Tuning an antibody to a basic patch on glutathione peroxidase

The antibody fragment in this example covers a patch of strands and loops, rich in arginine and lysine, on a glutathione peroxidase from Nitrobacteraceae. All structures and outcomes here are computer predictions, not laboratory measurements.

Target sequence: MSDELPDRLSTDPRSPYYDAKLLERDIGIRFKGVEKTNVEEYCVSEGWVRMSVGSAKDRHGNPVTMKFSGPVEPYFKS

Starting antibody: VH: EVQLQESGTELVKPGASVKISCKASGYNITDDPMHWVKQRPEQGLEWIGYIYPKSREIKYNEKFKVKATLTADQSSSTAYMQLNSLTSEDSAVYFCKREDLFDPEYDYWGQGTTLTVSS VL: DIELTQSPSSLSASLGGKVTITCKASQDVGIFLGWYQHKPGKGPRLLIHYSSYSVPGIPSRFRGSGSGRDYSFSISNLEGGDIATYYCLQTAYSDTFGGGTKLEIK

Predicted structure:
């Protein structure tokens, strides 16, 4: 089985891009060259990250997130 | 691709009822709230309510609480809005709209259903 | 019930110019305010969500700002394709649309 990071990965269990086994690995995200710790989802080929806004929640109780465009580099931490 | 296909143009008499449909494709309608919006050319947009099938939650604008009834059928992937006791004030274009909870910047609308209430 | 007071109700401006539309909420709606463009014969199009976040693919000349109860939306470098009616929408509670602003360009 290949042990590579996918083009798109989400931490939201409701997402089709969620992968619980892969998320047990220690994964880092650089966005525009800066490491980010609040990334909920990324897509390398489309060039974006989705980041949470603190602890804010919408009227349905879901976390508030925002999508930002730019170069994305996911990696396994050593 | 997400698509919302509404029922076609409706011509009805005052006092009747009508049921407008919104058939969803490209996603599971239980995952996201489905909204309904009334549009009249000179009165703008008015929110009617939403149905969220996953939580079984239905919310209405108080103005429409008696006028409209929202339902959904998961097996046919179709949301419905019934409008009762029709008057000329109900003549409008009615849109269904998907609230995408995972990608909220993507906002998907039906093509609109034109309702004409004519004596 | 939350009221949104949108001003002005109509605008006329020149190509290449800039316009600003305001929206005042009767209650604190936080970041939960969006801006829509609506052209005849089409469904509304979301331009700005969460007060200031541009929807992907929307030109940067569309901008939103504000929080709490007071919100602004601006369009710079106006083009003929910007002729439309613009609406604010609050989503903090039940949804409420503003009254709309018809934009004409000369």
């Amino acid at each position: 089985m290949s042990d590579e990071l996918p083009d798109r990965l989400s931490t939201d269990p409701r997402s089709p891009y969620y992968d619980a086994k892969l998320l047990e690995r220690d994964i880092g995200i650089r966005f525009k060259g800066v490491e980010k710790t609040n990334v909920e989802e990324y897509c390398v080929s489309e060039g974006w990250v989705r980041m949470s806004v603190g602890s804010a929640k919408d009227r349905h109780g879901n976390p508030v997130t925002m999508k930002f465009s730019g170069p994305v580099e996911p990696y396994f931490k050593s | 691709e997400v698509q919302l296909q509404e029922s076609g143009t409706e011509l009805v008499k005052p006092g009747a009822s009508v049921k407008i449909s919104c058939k969803a494709s490209g996603y599971n309608i239980t995952d996201d709230p489905m909204h309904w919006v009334k549009q009249r050319p000179e009165q703008g947009l008015e929110w009617i309510g939403y149905i969220y099938p996953k939580s079984r939650e239905i919310k209405y604008n108080e103005k429409f609480k008696v006028k409209a009834t929202l339902t959904a059928d998961q097996s046919s992937s179709t949301a419905y809005m019934q409008l009762n006791s029709l008057t000329s004030e109900d003549s409008a274009v009615y849109f269904c709209k998907r609230e995408d909870l995972f990608d909220p910047e993507y906002d998907y609308w039906g093509q609109g259903t034109t309702l004409t209430v004519s004596s | 019930d939350i009221e949104l007071t949108q001003s002005p109700s109509s605008l006329s401006a020149s190509l290449g110019g800039k316009v600003t539309i305001t929206c005042k909420a009767s209650q604190d709606v936080g970041i939960f305010l969006g801006w829509y463009q609506h052209k005849p014969g089409k469904g509304p199009r979301l331009l700005i969500h969460y007060s200031s976040y541009s929807v992907p693919g929307i030109p940067s000349r569309f901008r939103g700002s504000g929080s709490g109860r007071d919100y602004s939306f601006s369009i710079s470098n106006l083009e003929g394709g910007d002729i439309a009616t613009y609406y604010c929408l609050q989503t903090a509670y039940s949804d409420t649309f503003g009254g709309g602003t018809k934009l004409e360009i000369k």

Antibody residues are marked HC (heavy chain) or LC (light chain) and numbered sequentially along each chain; unmarked residues belong to the target. The antibody meets one loop at D12 and R14, another at D58, R59, H60 and V64, and strands at R50, M66 and K67. Each variant is built on and compared with the baseline, the best design so far.

The first variant combines HC Y50R in CDR-H2 with HC L101P and HC F102Y in CDR-H3. The original tyrosine and leucine lie against H60, and the phenylalanine against D12 and R14. The set is expected to hurt, and the model cannot place the antibody reliably. Disturbed packing around H60 is a plausible cause, though no single mutation can be blamed.

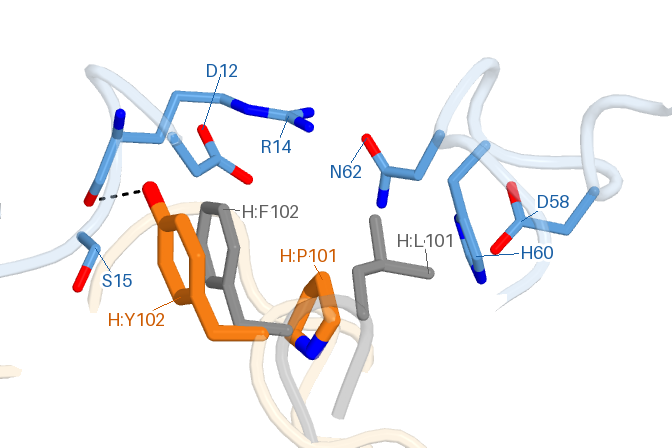
HC F102Y and HC L101P near D12, R14 and H60, with old side chains gray, new ones orange and target residues blue. Throughout, dashed lines are the polar contacts of just the one model drawn; the text goes by what most predictions agree on, which may be fewer bonds.

The next joins LC I31W in CDR-L1 with LC Y50K and LC P56F in CDR-L2. The tyrosine covers V64 and M66, while the isoleucine only grazes V64 and the proline K67. This variant is expected to hurt greatly. No dependable arrangement emerges, perhaps partly because a charged lysine is a poor cover for two nonpolar side chains.

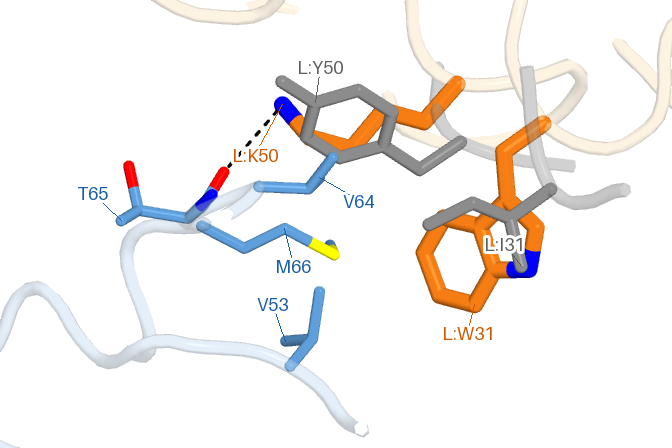
LC Y50K and LC I31W beside V64, T65 and M66.

HC S55K replaces a CDR-H2 serine that has no stable contact with the target. It is expected to help, and joins the baseline. The lysine hydrogen-bonds to the backbone of H60, which its greater length probably lets it reach. Elsewhere, HC D31 packs against R14 and bonds to it through its own backbone, HC D32 forms a salt bridge with R14, and HC E105 loses its bridge to K67. The benefit may therefore be partly indirect.

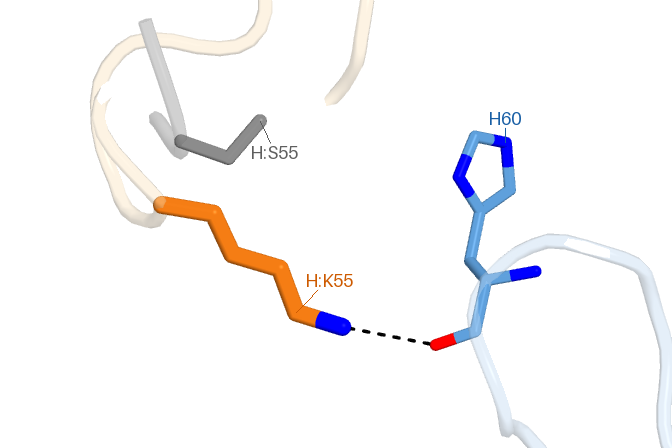
HC S55K next to H60.

LC Y93T changes a CDR-L3 tyrosine whose backbone hydrogen-bonds to R59. It is expected to make little difference and is not kept. Threonine makes the same bond, as a contact through the main chain needs no particular side chain.

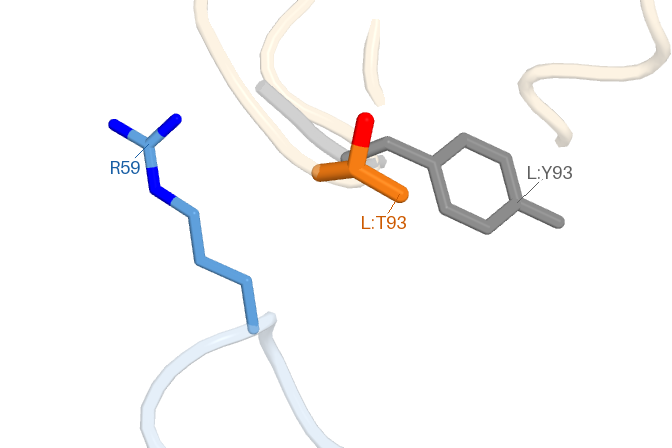
LC Y93T next to R59.

Another variant brings together HC Y106K in CDR-H3, LC I31M, and LC D95N in CDR-L3. The tyrosine and isoleucine merely brush K67 and V64, respectively, but the aspartate forms a salt bridge with R59. The prediction is that the set hurts badly, leaving no credible model of the complex. Removing an acid and adding a base both seem ill suited to this positive surface, although their effects cannot be separated.

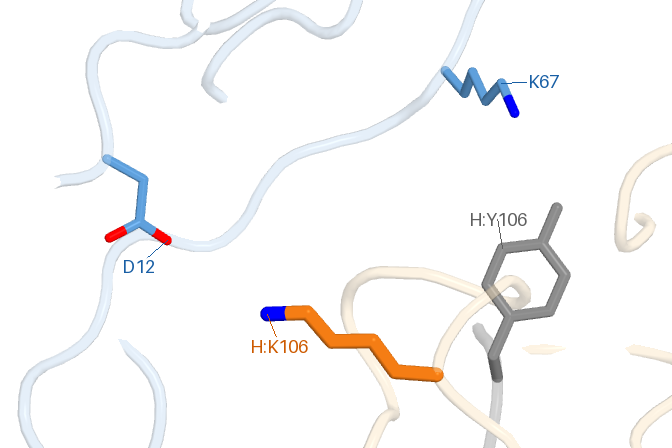
HC Y106K with D12 and K67.

HC H35W enlarges a CDR-H1 histidine that makes only glancing contact with R59. Even alone, it is expected to hurt severely, and the antibody's placement becomes uncertain. This position typically lies near the junction of the two antibody chains, so tryptophan may crowd the site that receives R59.

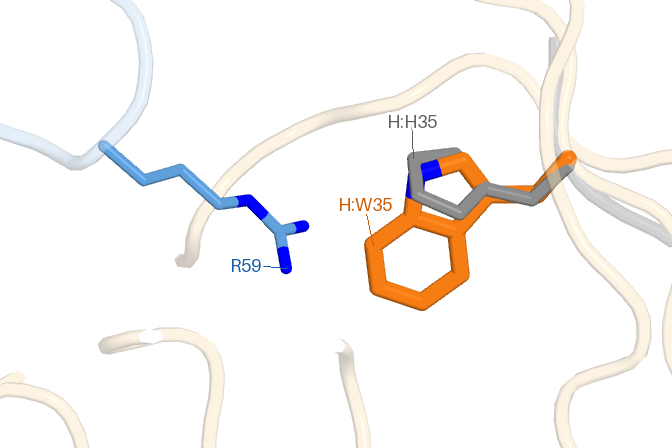
HC H35W near R59, with the variant laid onto the earlier design's pose.

HC D32L, also in CDR-H1, replaces the aspartate now paired with R14. The mutation is expected to hurt. Leucine finds no lasting partner and the antibody shifts: HC D31 leaves R14 and HC Y50 leaves H60, while LC H49 meets M66. In this baseline, the charge pair apparently helps hold the antibody in position.

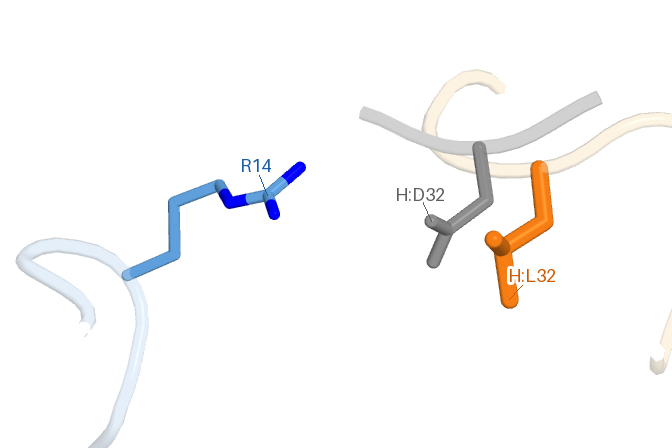
HC D32L next to R14.

HC L101Y, LC I31S and LC F32E come as a group. The leucine rests on H60, the isoleucine skims V64, and the CDR-L1 phenylalanine packs against D58 and V64. Together they are expected to hurt a great deal, and the model finds no convincing fit. One suspect is the glutamate, which trades an aromatic surface for a negative charge beside D58. Even a mostly basic patch has places where an acid may not belong.

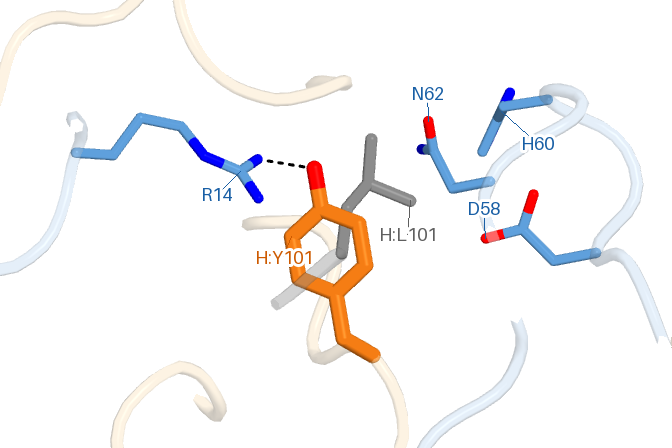
HC L101Y near D58, H60 and N62.

LC Y53H alters a CDR-L2 tyrosine that lies against K67 and hydrogen-bonds to its backbone. This change is expected to help and is carried forward. Histidine keeps the bond and packs against M66 and F68, suggesting that the smaller ring sits better along the strand. HC E105 gains a bond to the K67 backbone, HC Y106 meets K67, and HC F102 meets E41. Meanwhile HC D31 and HC D32 release R14, so those contacts are evidently not essential in every background.

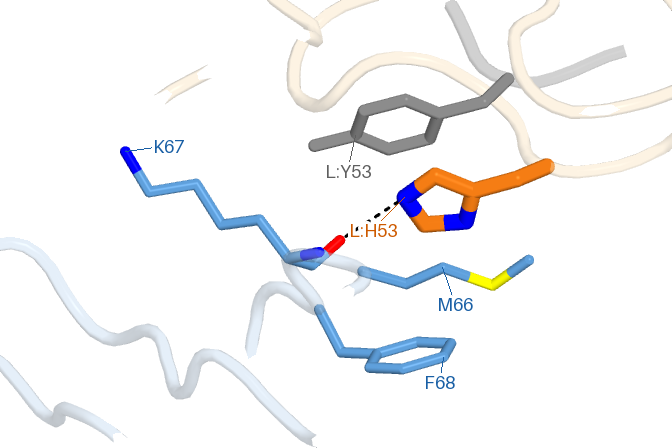
LC Y53H alongside M66, K67 and F68.

HC F102L replaces the CDR-H3 ring that now touches D12, S15 and E41. Here the prediction is that the mutation helps, and it enters the baseline. Leucine packs against R14, and its backbone hydrogen-bonds to R50. A smaller nonpolar side chain may let the antibody loop settle closer to these arginines.

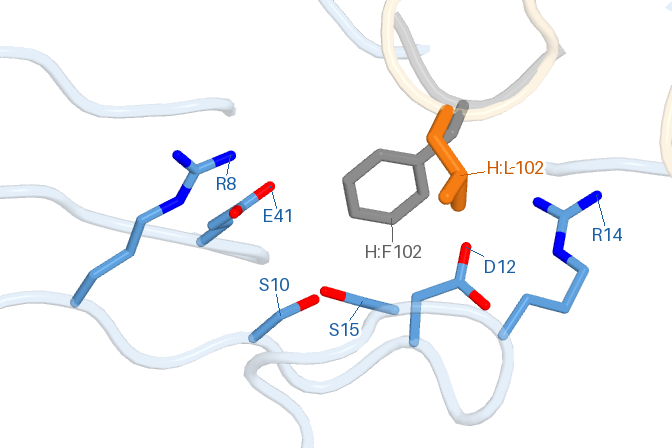
HC F102L among D12, R14, S15 and E41.

A further variant combines HC Y106T with LC T91F and LC Y93T, both in CDR-L3. In the current baseline, HC Y106 only grazes K67, LC T91 only grazes R59, and LC Y93 bonds to R59 through its backbone. The combination is expected to help, and all three mutations are kept. HC T106 has no persistent target contact, LC F91 remains marginal, and LC T93 preserves the bond, while HC E99 stops packing against H60. These contacts do not explain the gain. LC Y93T was neutral alone in an earlier baseline, but that does not reveal which mutation matters here.

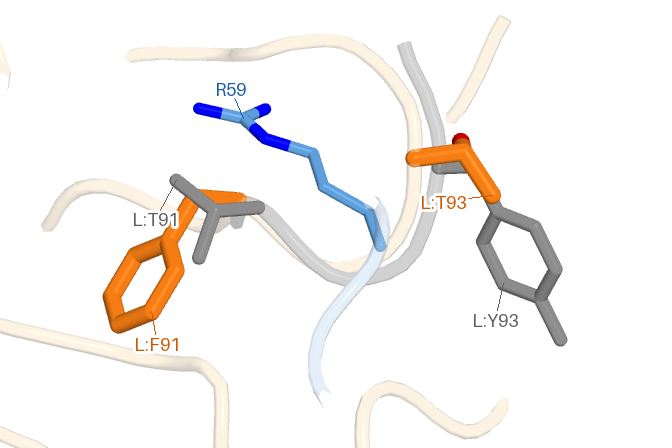
LC Y93T and LC T91F near R59.

LC A92M lengthens a CDR-L3 alanine that scarcely reaches R59. It is expected neither to help nor to hurt, and the baseline stands. Methionine makes just as little contact, so its extra length probably goes unused.

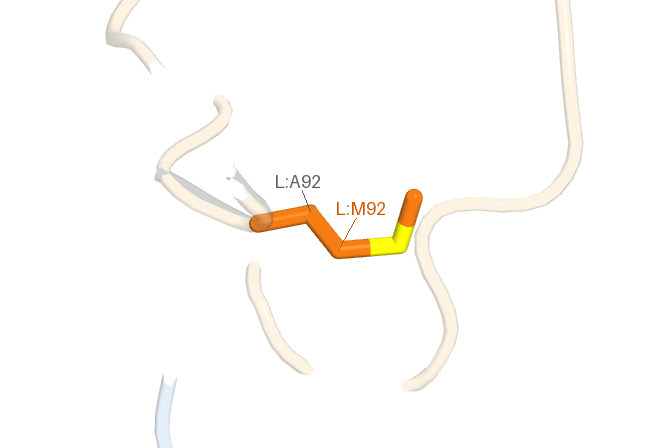
LC A92M, with no target residue close enough to be drawn.

LC H53D replaces the histidine that lies against M66 and F68 and bonds to the K67 backbone. The swap is expected to hurt. Aspartate retains only the M66 contact. HC E105 exchanges its bond to the K67 backbone for a salt bridge with that lysine, and LC P56 loses its packing there. Both tyrosine and histidine at this position could donate a hydrogen bond; charged aspartate cannot, and it also lacks a ring, which may explain the loss.

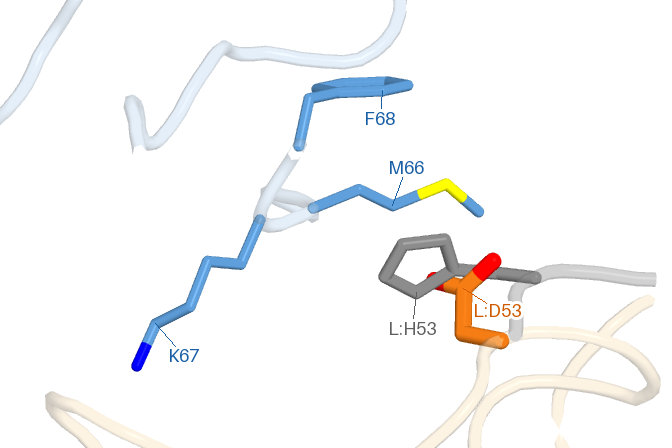
LC H53D alongside M66, K67 and F68.

HC L102I moves the branch point of the leucine that now rests against R14 and S15. Small as it is, the change is expected to hurt. Isoleucine keeps R14, loses S15 and makes a backbone bond to R50. Leucine showed the same pattern when first introduced, so the contacts explain little; branching next to the backbone may suit this loop less well.

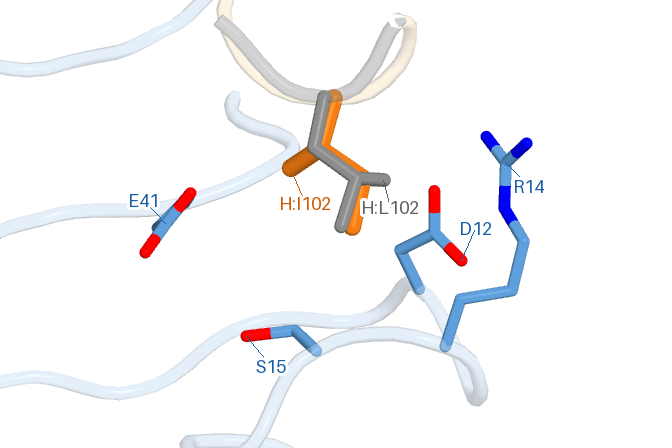
HC L102I among D12, R14, S15 and E41.

HC Y52F removes the hydroxyl from a CDR-H2 tyrosine that sits against H60. No real change is expected, and the tyrosine stays. Phenylalanine packs in the same way, which suggests that the ring supplies the contact.

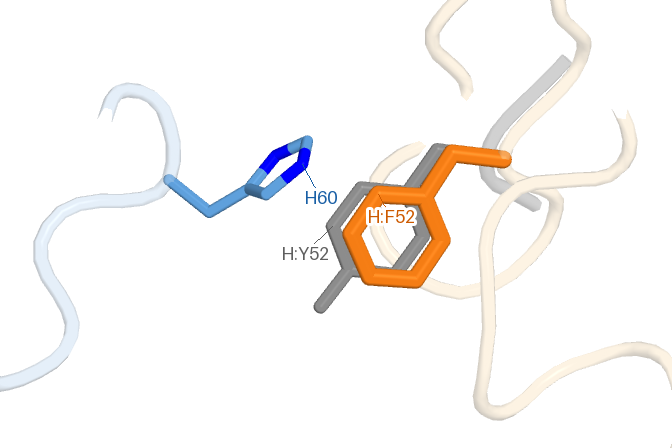
HC Y52F next to H60.

LC P56W puts a large ring in place of the proline lying against K67. It is expected to hurt and is set aside. Tryptophan reaches E46, W48 and K67 and hydrogen-bonds to S69, and HC D103 gains packing on R50. However, HC E105 loses both its salt bridge to R50 and its packing on K67. The new contacts at the rim seem not to repay the disruption nearer the center.

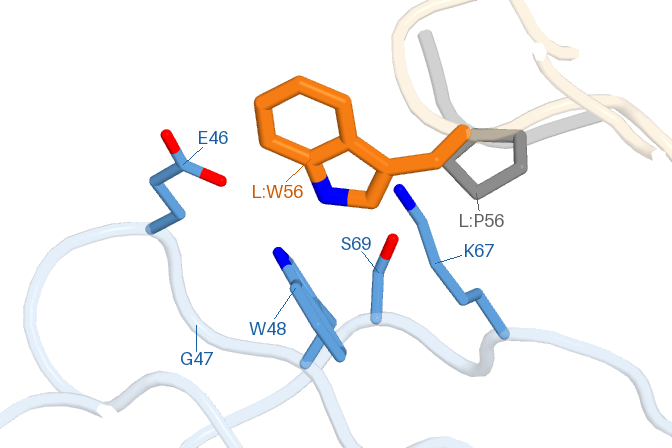
LC P56W near E46, W48, K67 and S69.

The best design carries HC S55K, HC F102L, HC Y106T, LC Y53H, LC T91F and LC Y93T. Its interface is modelled with confidence, and it is predicted to be far better than the starting antibody.

Final antibody: VH: EVQLQESGTELVKPGASVKISCKASGYNITDDPMHWVKQRPEQGLEWIGYIYPKKREIKYNEKFKVKATLTADQSSSTAYMQLNSLTSEDSAVYFCKREDLLDPETDYWGQGTTLTVSS VL: DIELTQSPSSLSASLGGKVTITCKASQDVGIFLGWYQHKPGKGPRLLIHYSSHSVPGIPSRFRGSGSGRDYSFSISNLEGGDIATYYCLQFATSDTFGGGTKLEIK

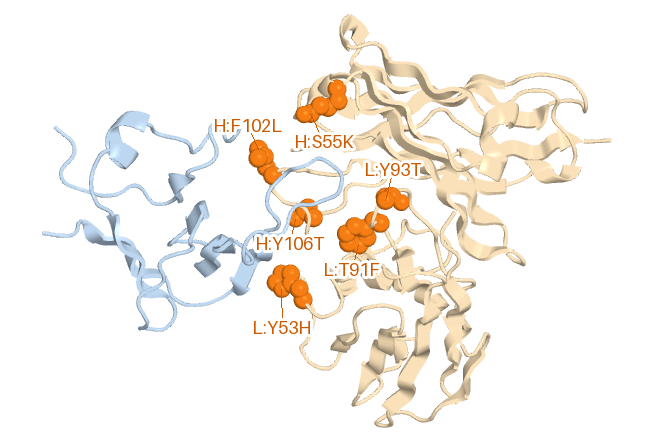
The whole final complex, with the target pale blue, the antibody pale orange and side chains that differ from the start as orange spheres.

For this target, the predictions favor acids placed directly opposite basic residues: HC E99 and LC D95 at R59, and HC D103 and HC E105 at R50 and K67. Around H60 they favor rings at HC 50 and HC 52, leucine at HC 101 and a hydrogen bond from HC E99. Lysine is preferred to serine at HC 55, although its bond to H60 is not among the final design's main contacts. Beside R14 and S15, leucine at HC 102 is preferred to phenylalanine or isoleucine. The stretch from V64 to F68 suits rings at LC 32, LC 50 and LC 53, with histidine the best tried at LC 53, where it also bonds to the K67 backbone.

The tested replacements at HC 52, LC 92 and LC 93 are tolerated. The predictions disfavor tryptophan at HC 35 or LC 56, aspartate at LC 53 and, while HC D32 pairs with R14, leucine in its place. Less certainly, since these mutations came only in groups, they argue against replacing the packing rings with charged residues or removing the acid at LC 95.